# A helical minibinder against a DUF2867 domain-containing protein

## The target and its site

The target was a DUF2867 domain-containing protein from Pseudomonadota. The site was a largely hydrophobic surface formed by helices from distant parts of the chain, with basic residues at its edges.

Target sequence: MSLLDTFLPRHQFSEMHRIRIAAAPGRVLDVVPQLDVADFPLAKLFLHLRALPARVAAWAGANTSARRVDATFGLHDFTVLGRDGDRECAFGLVGRFWEPTGGLIRVAADDFHGFSEPGVAKLVMTFIAEPDDAGTLLTTRTCVHCPDEATRRRFAPYWYLIRVPSGLIRRMLLQRIRQLAEAHA

Starting binder, a three-helix design of 67 residues: DEEEELEEILELFFEALEEIDDEEEREVLIFYFALYLLAAANSDGPGAKKFAEALIEFLKRYYERNR

Modelled complex:
Amino acid sequence: MSLLDTFLPRHQFSEMHRIRIAAAPGRVLDVVPQLDVADFPLAKLFLHLRALPARVAAWAGANTSARRVDATFGLHDFTVLGRDGDRECAFGLVGRFWEPTGGLIRVAADDFHGFSEPGVAKLVMTFIAEPDDAGTLLTTRTCVHCPDEATRRRFAPYWYLIRVPSGLIRRMLLQRIRQLAEAHA
Amino acid sequence: DEEEELEEILELFFEALEEIDDEEEREVLIFYFALYLLAAANSDGPGAKKFAEALIEFLKRYYERNR
Repeated sequence: MSLLDTFLPRHQFSEMHRIRIAAAPGRVLDVVPQLDVADFPLAKLFLHLRALPARVAAWAGANTSARRVDATFGLHDFTVLGRDGDRECAFGLVGRFWEPTGGLIRVAADDFHGFSEPGVAKLVMTFIAEPDDAGTLLTTRTCVHCPDEATRRRFAPYWYLIRVPSGLIRRMLLQRIRQLAEAHA
Repeated sequence: DEEEELEEILELFFEALEEIDDEEEREVLIFYFALYLLAAANSDGPGAKKFAEALIEFLKRYYERNR
């Protein structure tokens, strides 16, 4: 049973990306938690674009609570759900992702599977390392579970809006993992 | 201030564009960013004029880089 199946047995939304890496599976998975998303101009750009409508409203005096985007969001904001040897590692988020602030709710790994609240989605991001002749075939999956139809209807437009930026960011993320794993192999 | 934030976003866009090797992915990012700015500029929301100004500056810089 995969970590994904353990922590998120049902989900309505998923995406998947792959890359081949010339390094051992264990080395590849060791690199994943070392990633610093703040170093990715593309990720910074989309974080700023996500917040920009609220920032513009604050400039016009409509919303004094809006804050400048802090582009430090990364894997350190995820709950570490676990690692299964050299085969898989998984990270989780809980929140109202369609909201401008992301609406993140901190949930401990032990509470993640059982967590369910109307209006709140759960996300699992996994990295699956499969050995091959040249090293590793690394697959990343991002899966989202909505606890009810109302939540799914609120989340779905957001999911489809972010298909392009999410896909670009995931491909760059995998390329960075490859660069780091192969440099230290 | 407002001008600094818009400048940071434009700089991030061109930095992100340079990090993408694949031509098709570069075109996708360009169209997505332009459509974002246009949709925001064409909205009834606060700051639509600022989004329109950002779109004009984006097009100017993009044209200059591709002369």

All structures and outcomes below were computed, and no affinity was measured. Each candidate was made from the best design so far and compared with it. Edits always refer to the binder.

## The leucine-rich surface and its rim

The first candidate carried Glu5Ile/Glu8Leu/Leu29His. Glu5 and Glu8 had formed salt bridges with target Arg55 and Arg68, respectively, while Leu29 lay against target Leu42, Phe46 and Leu168. Predicted binding was reduced, and no reliable pose emerged. Both the removal of charge pairs and a polar histidine in a hydrophobic patch could have contributed.

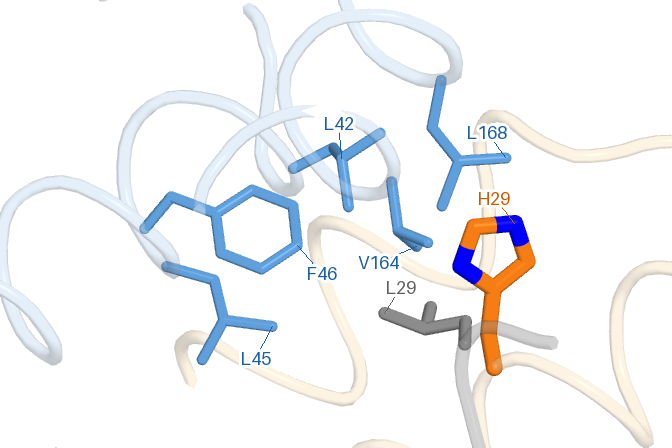
Leu29His overlaid on the earlier pose near target Leu42, Phe46 and Leu168, with the old side chain gray, the new one orange and target residues blue. Dashes in these pictures mark polar contacts in a single prediction; the text follows the consensus of the predictions, so the two can differ.

Glu8His/Phe51Tyr altered the partner of target Arg68 and a helix 3 ring resting on target Leu52 and Val56. This reduced predicted binding and left the placement uncertain. Histidine lacks the negative charge, and tyrosine may have brought a hydroxyl into nonpolar surroundings.

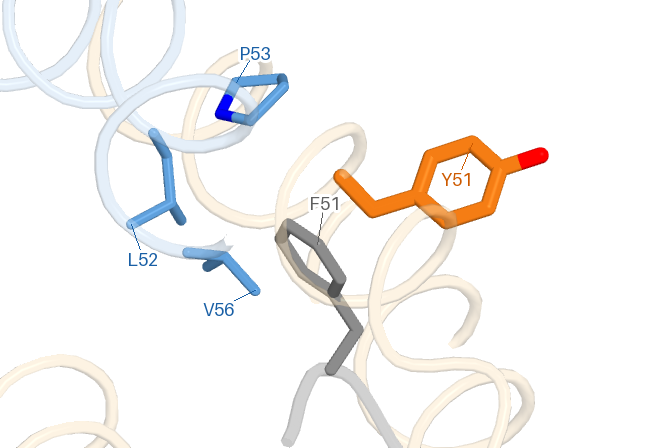
Phe51Tyr overlaid on the earlier pose beside target Leu52, Pro53 and Val56.

In Phe13Arg/Tyr32Ile/Phe51Tyr, the same helix 3 edit joined changes to Phe13, which touched target Leu45, and Tyr32, which covered target Phe46, Val164 and Pro165 and hydrogen-bonded to the Leu161 backbone. Predicted binding was again reduced, with no dependable pose. Disturbing these aromatic side chains together probably cost hydrophobic packing.

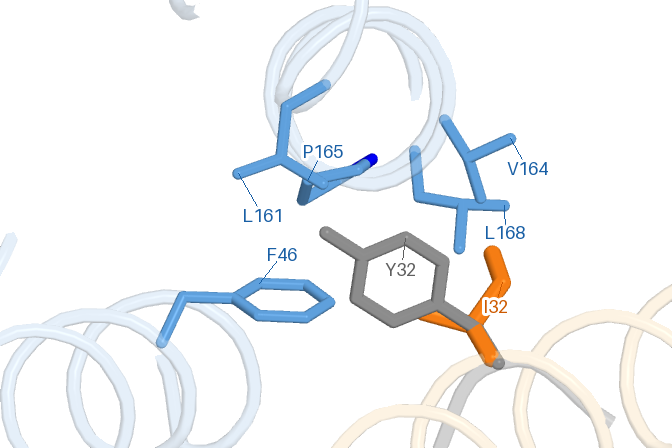
Tyr32Ile overlaid on the earlier pose near target Phe46, Leu161, Val164 and Pro165.

Ile9Gly/Glu15Ile replaced helix 1 residues that met target His48 and Leu52 (Ile9) and Pro41 (Glu15). The candidate showed reduced predicted binding and could not be placed with confidence. Glycine removes a side chain and tends to destabilize helices, making it the likelier cause.

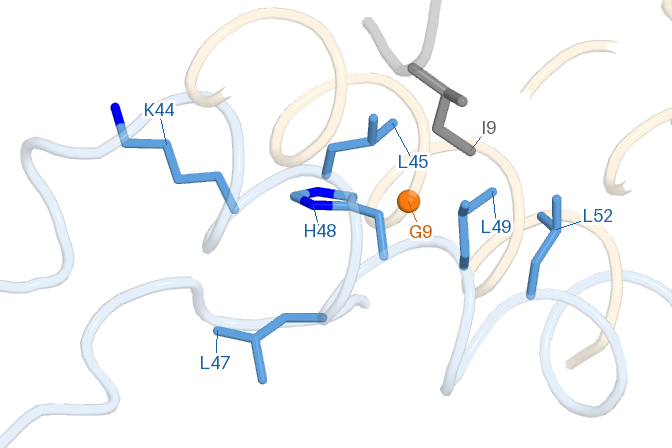
Ile9Gly overlaid on the earlier pose near target His48, Leu49 and Leu52.

Glu5Lys/Glu8Arg reversed the charges paired with target Arg55 and Arg68. Predicted binding was reduced, and the pose was unresolved. Repulsion from the target's arginines was a plausible explanation. The starting design remained the best design so far.

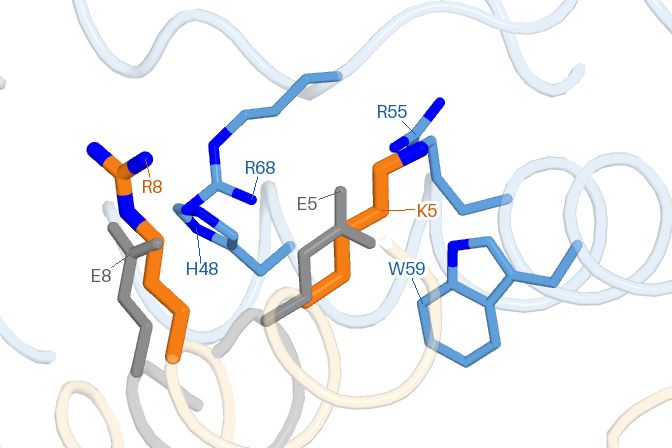
Glu5Lys/Glu8Arg overlaid on the earlier pose near target His48, Arg55, Trp59 and Arg68.

## The Arg171 and Trp59 edges

Val28Glu/Tyr32Phe changed a helix 2 valine touching target Val164 and removed the hydroxyl from the ring near target Leu161. Predicted binding improved greatly, and both edits were carried forward. Glu28 lay along target Leu168 and formed a salt bridge with Arg171. Phe32 gave up the backbone hydrogen bond but stayed on target Phe46, Val164 and Pro165. The added charge pair, the less polar ring or both may have been responsible.

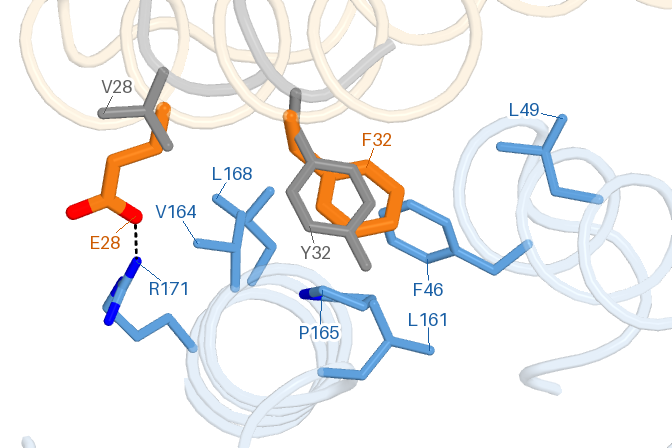
Val28Glu/Tyr32Phe with target Phe46, Val164, Pro165, Leu168 and Arg171.

The next candidate was Glu5Tyr/Glu19Gln/Arg61Glu. Glu5 had contacted target Arg55 and Trp59, Glu19 had touched target Pro41, and Arg61 had no consistent partner on the target. The result was reduced predicted binding. Yet Tyr5 hydrogen-bonded to target His48 and lay against Leu52, Arg55 and Trp59, Gln19 stayed on target Pro41, and Glu61 remained outside the interface. Apart from the lost salt bridge to target Arg55, the contacts offered no explanation.

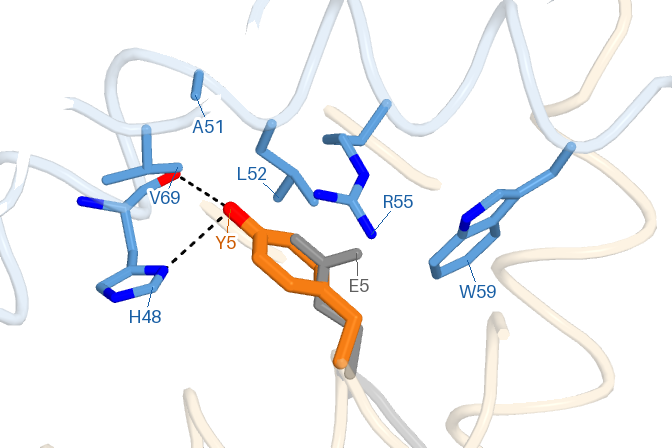
Glu5Tyr with target His48, Leu52, Arg55 and Trp59.

Glu25Asp/Phe51Ala shortened an acidic partner of target Arg171 and removed the ring over target Leu52 and Val56. Predicted binding was sharply reduced, with no credible pose. Because aspartate preserves the charge, the missing ring seemed the more probable cause.

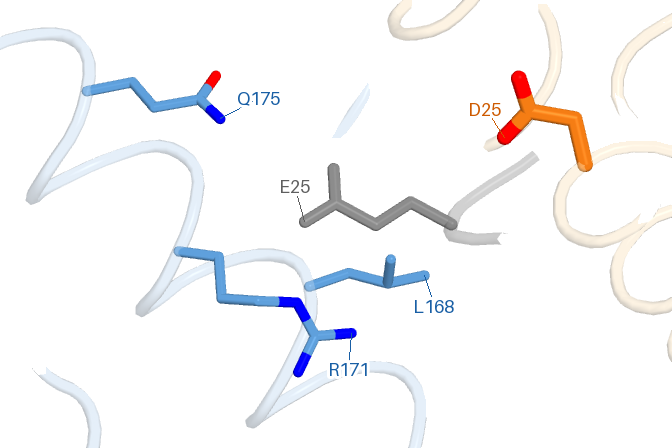
Glu25Asp overlaid on the earlier pose near target Leu168, Arg171 and Gln175.

Glu15Pro/Leu29Ile changed the contact with target Pro41 and the leucine seated among target Leu42, Phe46 and Leu168. A large reduction in predicted binding followed, and the placement became unreliable. Proline may have distorted helix 1, and the beta-branched isoleucine may have fitted poorly.

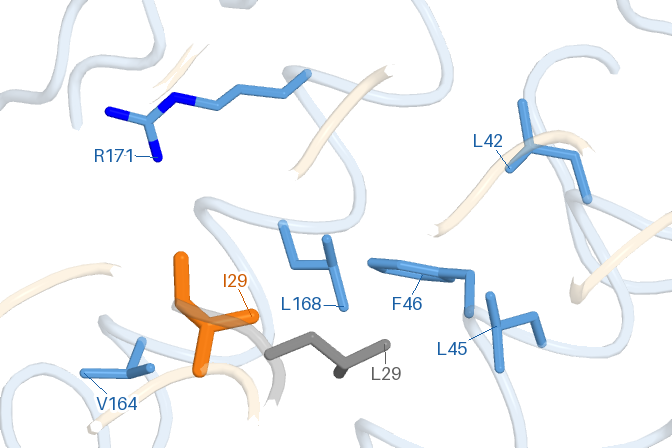
Leu29Ile with target Leu42, Phe46 and Leu168.

Glu2Met/Glu5Tyr replaced glutamates that both touched target Trp59, with Glu5 also paired to Arg55. Predicted binding improved, making this the best design so far. Met2 contacted target Val56 and Trp59, while Tyr5 hydrogen-bonded to the target's His48 backbone and lay against His48, Leu52 and Arg55. Broader nonpolar coverage apparently outweighed the lost salt bridge. Tyr5 alone was therefore an unlikely explanation for its earlier setback.

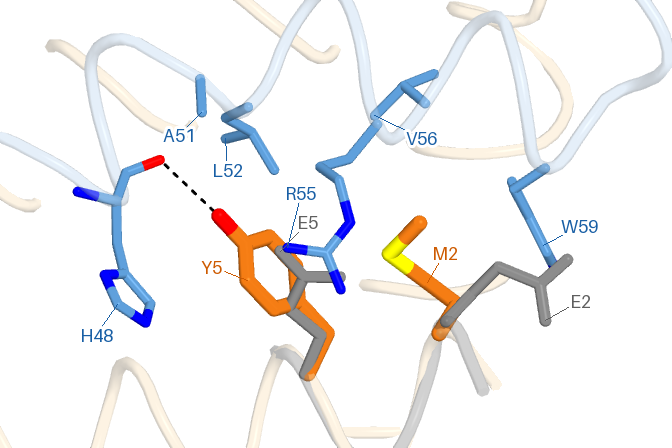
Glu2Met/Glu5Tyr with target His48, Leu52, Arg55, Val56 and Trp59.

## Contacts from Leu45 to Val56

Phe32Ile/Phe51Tyr altered the rings covering target Phe46, Val164 and Pro165 (Phe32) and Leu52 and Val56 (Phe51). Predicted binding was greatly reduced, and no trustworthy pose remained. Isoleucine may cover too little surface and tyrosine may be too polar, but neither was tested alone.

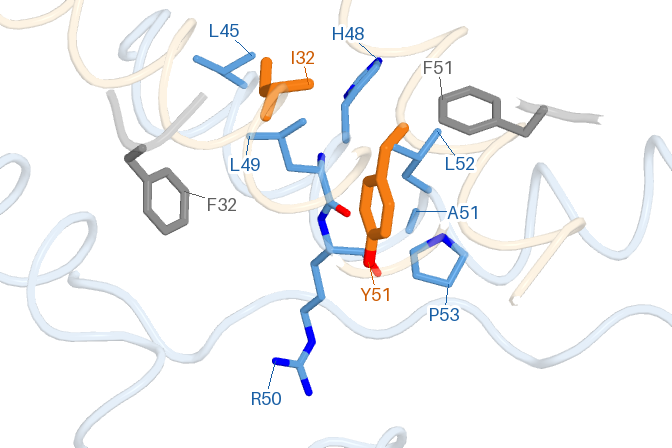
Phe32Ile/Phe51Tyr overlaid on the earlier pose near target Leu45, Leu49, Leu52 and Pro53.

In Leu12Asn/Ala40Phe, the old leucine had lain against target Lys44, Leu45 and His48, and the alanine had only grazed target Leu52. Predicted binding was essentially unchanged, and the edits were not kept. Asn12 retained only target Leu45, whereas Phe40 reached target Leu52, Pro53 and Val56, and binder Tyr36 lost its hold on Leu52. Gains and losses may have cancelled.

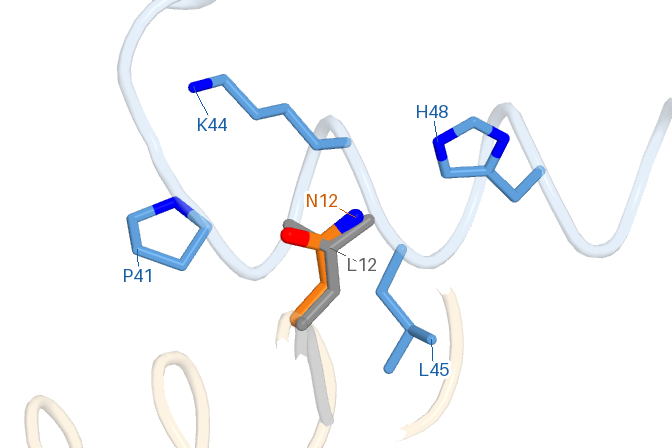
Leu12Asn with target Pro41, Lys44, Leu45 and His48.

Glu15Gln/Tyr36Lys changed the neighbor of target Pro41 and a tyrosine that rested on target Leu49 and Leu52 and hydrogen-bonded to the Leu49 backbone. This pair reduced predicted binding. Gln15 kept its contact, but Lys36 lost both the hydrogen bond and target Leu52, and binder Tyr5 lost its bond to the target's His48 backbone. A flexible, charged side chain was probably a poor substitute for the ring.

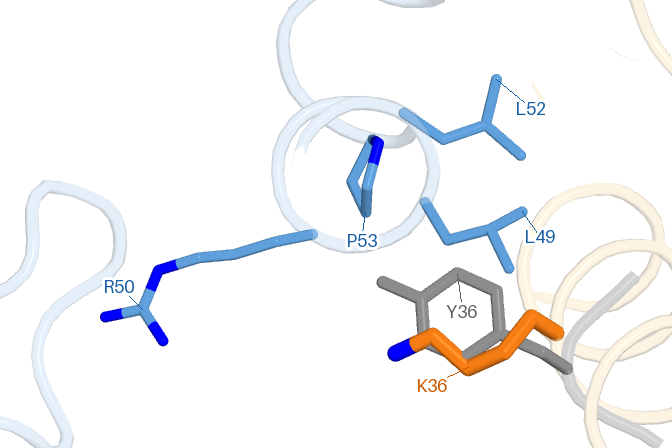
Tyr36Lys with target Leu49, Arg50, Leu52 and Pro53.

## The loop beside Met172 and the flanking contacts

Glu19Gln/Glu25Asp/Ala41Leu edited the residue on target Pro41, the one on target Leu168 and Arg171, and a helix 2 alanine with no stable target contact. Predicted binding was improved, and all three edits were retained. Gln19 gained a hydrogen bond from its backbone to target Gln175, Asp25 preserved the salt bridge, and Leu41 stayed off the target. The source of the gain was unclear, but the tolerance of Asp25 pointed further toward Phe51Ala as the cause of the earlier loss.

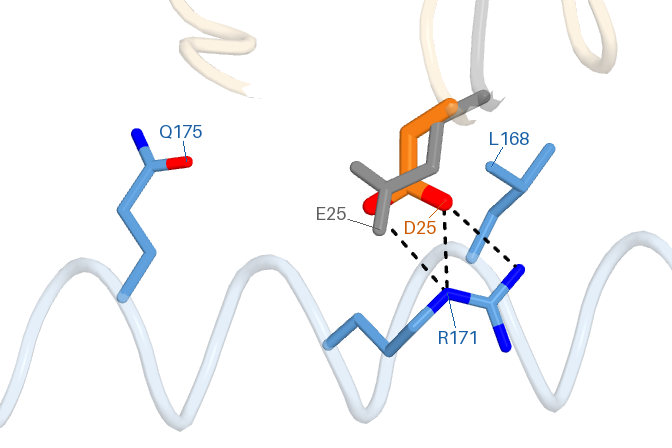
Glu25Asp with target Leu168, Arg171 and Gln175.

Ala16Ser/Ile20Phe replaced an alanine against target Pro41 and Leu42 and a loop isoleucine that only brushed target Met172 and Gln175. With improved predicted binding, this candidate became the best design so far. Ser16 hydrogen-bonded to the target's Leu42 backbone, and Phe20 settled against target Leu42, Leu168 and Met172. The ring appeared to fill an underused hydrophobic patch, although the serine may also have helped.

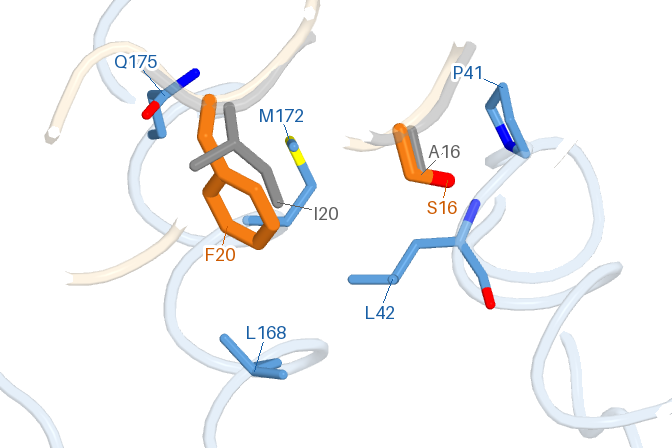
Ala16Ser/Ile20Phe with target Pro41, Leu42, Leu168, Met172 and Gln175.

Glu8Asp/Asp22Glu shortened a side chain hydrogen-bonded to target His48 and lengthened a loop residue in marginal contact with target Gln175. Predicted binding stayed about the same, so neither edit was adopted. Asp8 no longer engaged the target, while Glu22 formed a salt bridge with target Arg178, suggesting an even trade.

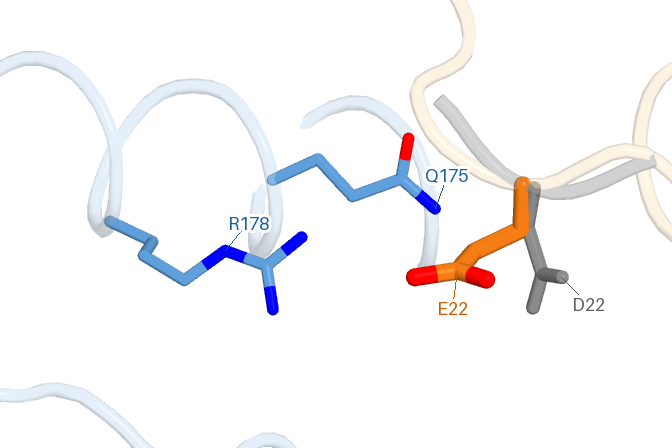
Asp22Glu with target Gln175 and Arg178.

Met2Phe/Asp25Glu changed the methionine on target Arg55, Val56 and Trp59 and restored the longer partner of target Arg171. Predicted binding was markedly reduced. Phe2 touched the same residues and Glu25 kept the salt bridge, adding a hydrogen bond to target Gln175, but contacts with target His48, Leu49 and Met172 were lost elsewhere. The rigid ring may have displaced helix 1, though the contacts did not account for the size of the drop.

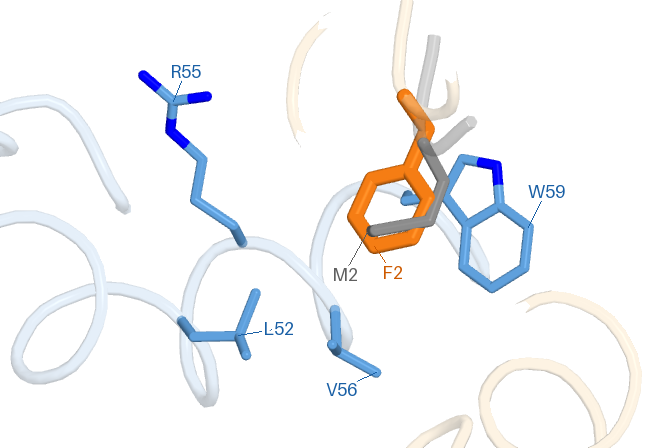
Met2Phe with target Leu52, Arg55, Val56 and Trp59.

Asp25Arg/Tyr36Phe reversed the charge facing target Arg171 and removed the hydroxyl from the tyrosine bonded to the target's Leu49 backbone. The reduction in predicted binding was large. Arg25 placed a positive charge beside target Arg171, and Phe36 stayed on target Leu49 and Leu52 without the hydrogen bond. Repulsion and the missing bond were both plausible causes.

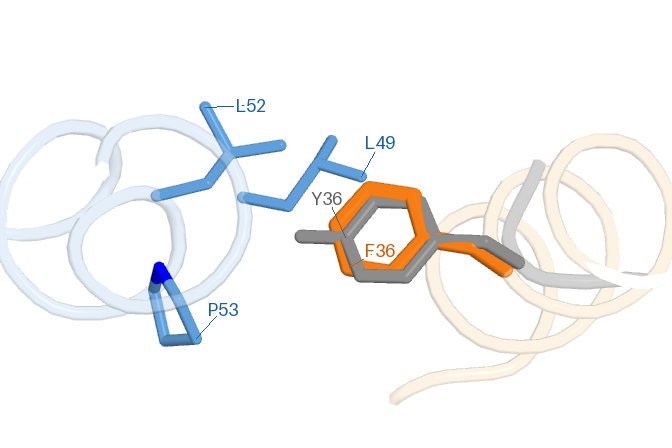
Tyr36Phe with target Leu49, Leu52 and Pro53.

## The final interface

The best design overall carried Glu2Met/Glu5Tyr/Ala16Ser/Glu19Gln/Ile20Phe/Glu25Asp/Val28Glu/Tyr32Phe/Ala41Leu. Its interface was modelled with confidence, and its predicted binding was greatly improved over the start.

Final binder: DMEEYLEEILELFFESLEQFDDEEDREELIFFFALYLLAALNSDGPGAKKFAEALIEFLKRYYERNR

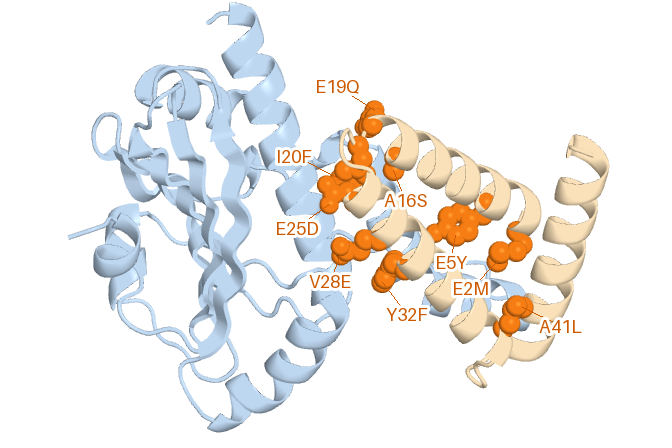
The final complex, with the target pale blue, the binder pale orange and side chains that differ from the start as orange spheres.

Because edits always came in groups, the preferences at individual positions remained inferences. The predictions favored hydrophobic binder side chains across the center of the site: Phe20 and Leu29 at target Leu42 and Leu168, Phe32 on target Phe46, Val164 and Pro165, and Phe51 on target Leu52 and Val56. A flexible Met2 suited target Trp59, while binder Ile9, Phe13 and Phe33 covered target Leu45 and Leu49. Tyrosines at binder positions 5 and 36 combined packing with hydrogen bonds to the target backbone at His48 and Leu49, and Ser16 bonded to that of Leu42.

At the rim, the predictions favored acidic residues at binder positions 25 and 28 facing target Arg171, with binder Asp21 pairing with target Arg178. They disfavored candidates that placed positive charges opposite the target's arginines, put glycine or proline in helix 1, replaced Leu29, Tyr36 or Phe51, or removed the ring at position 32.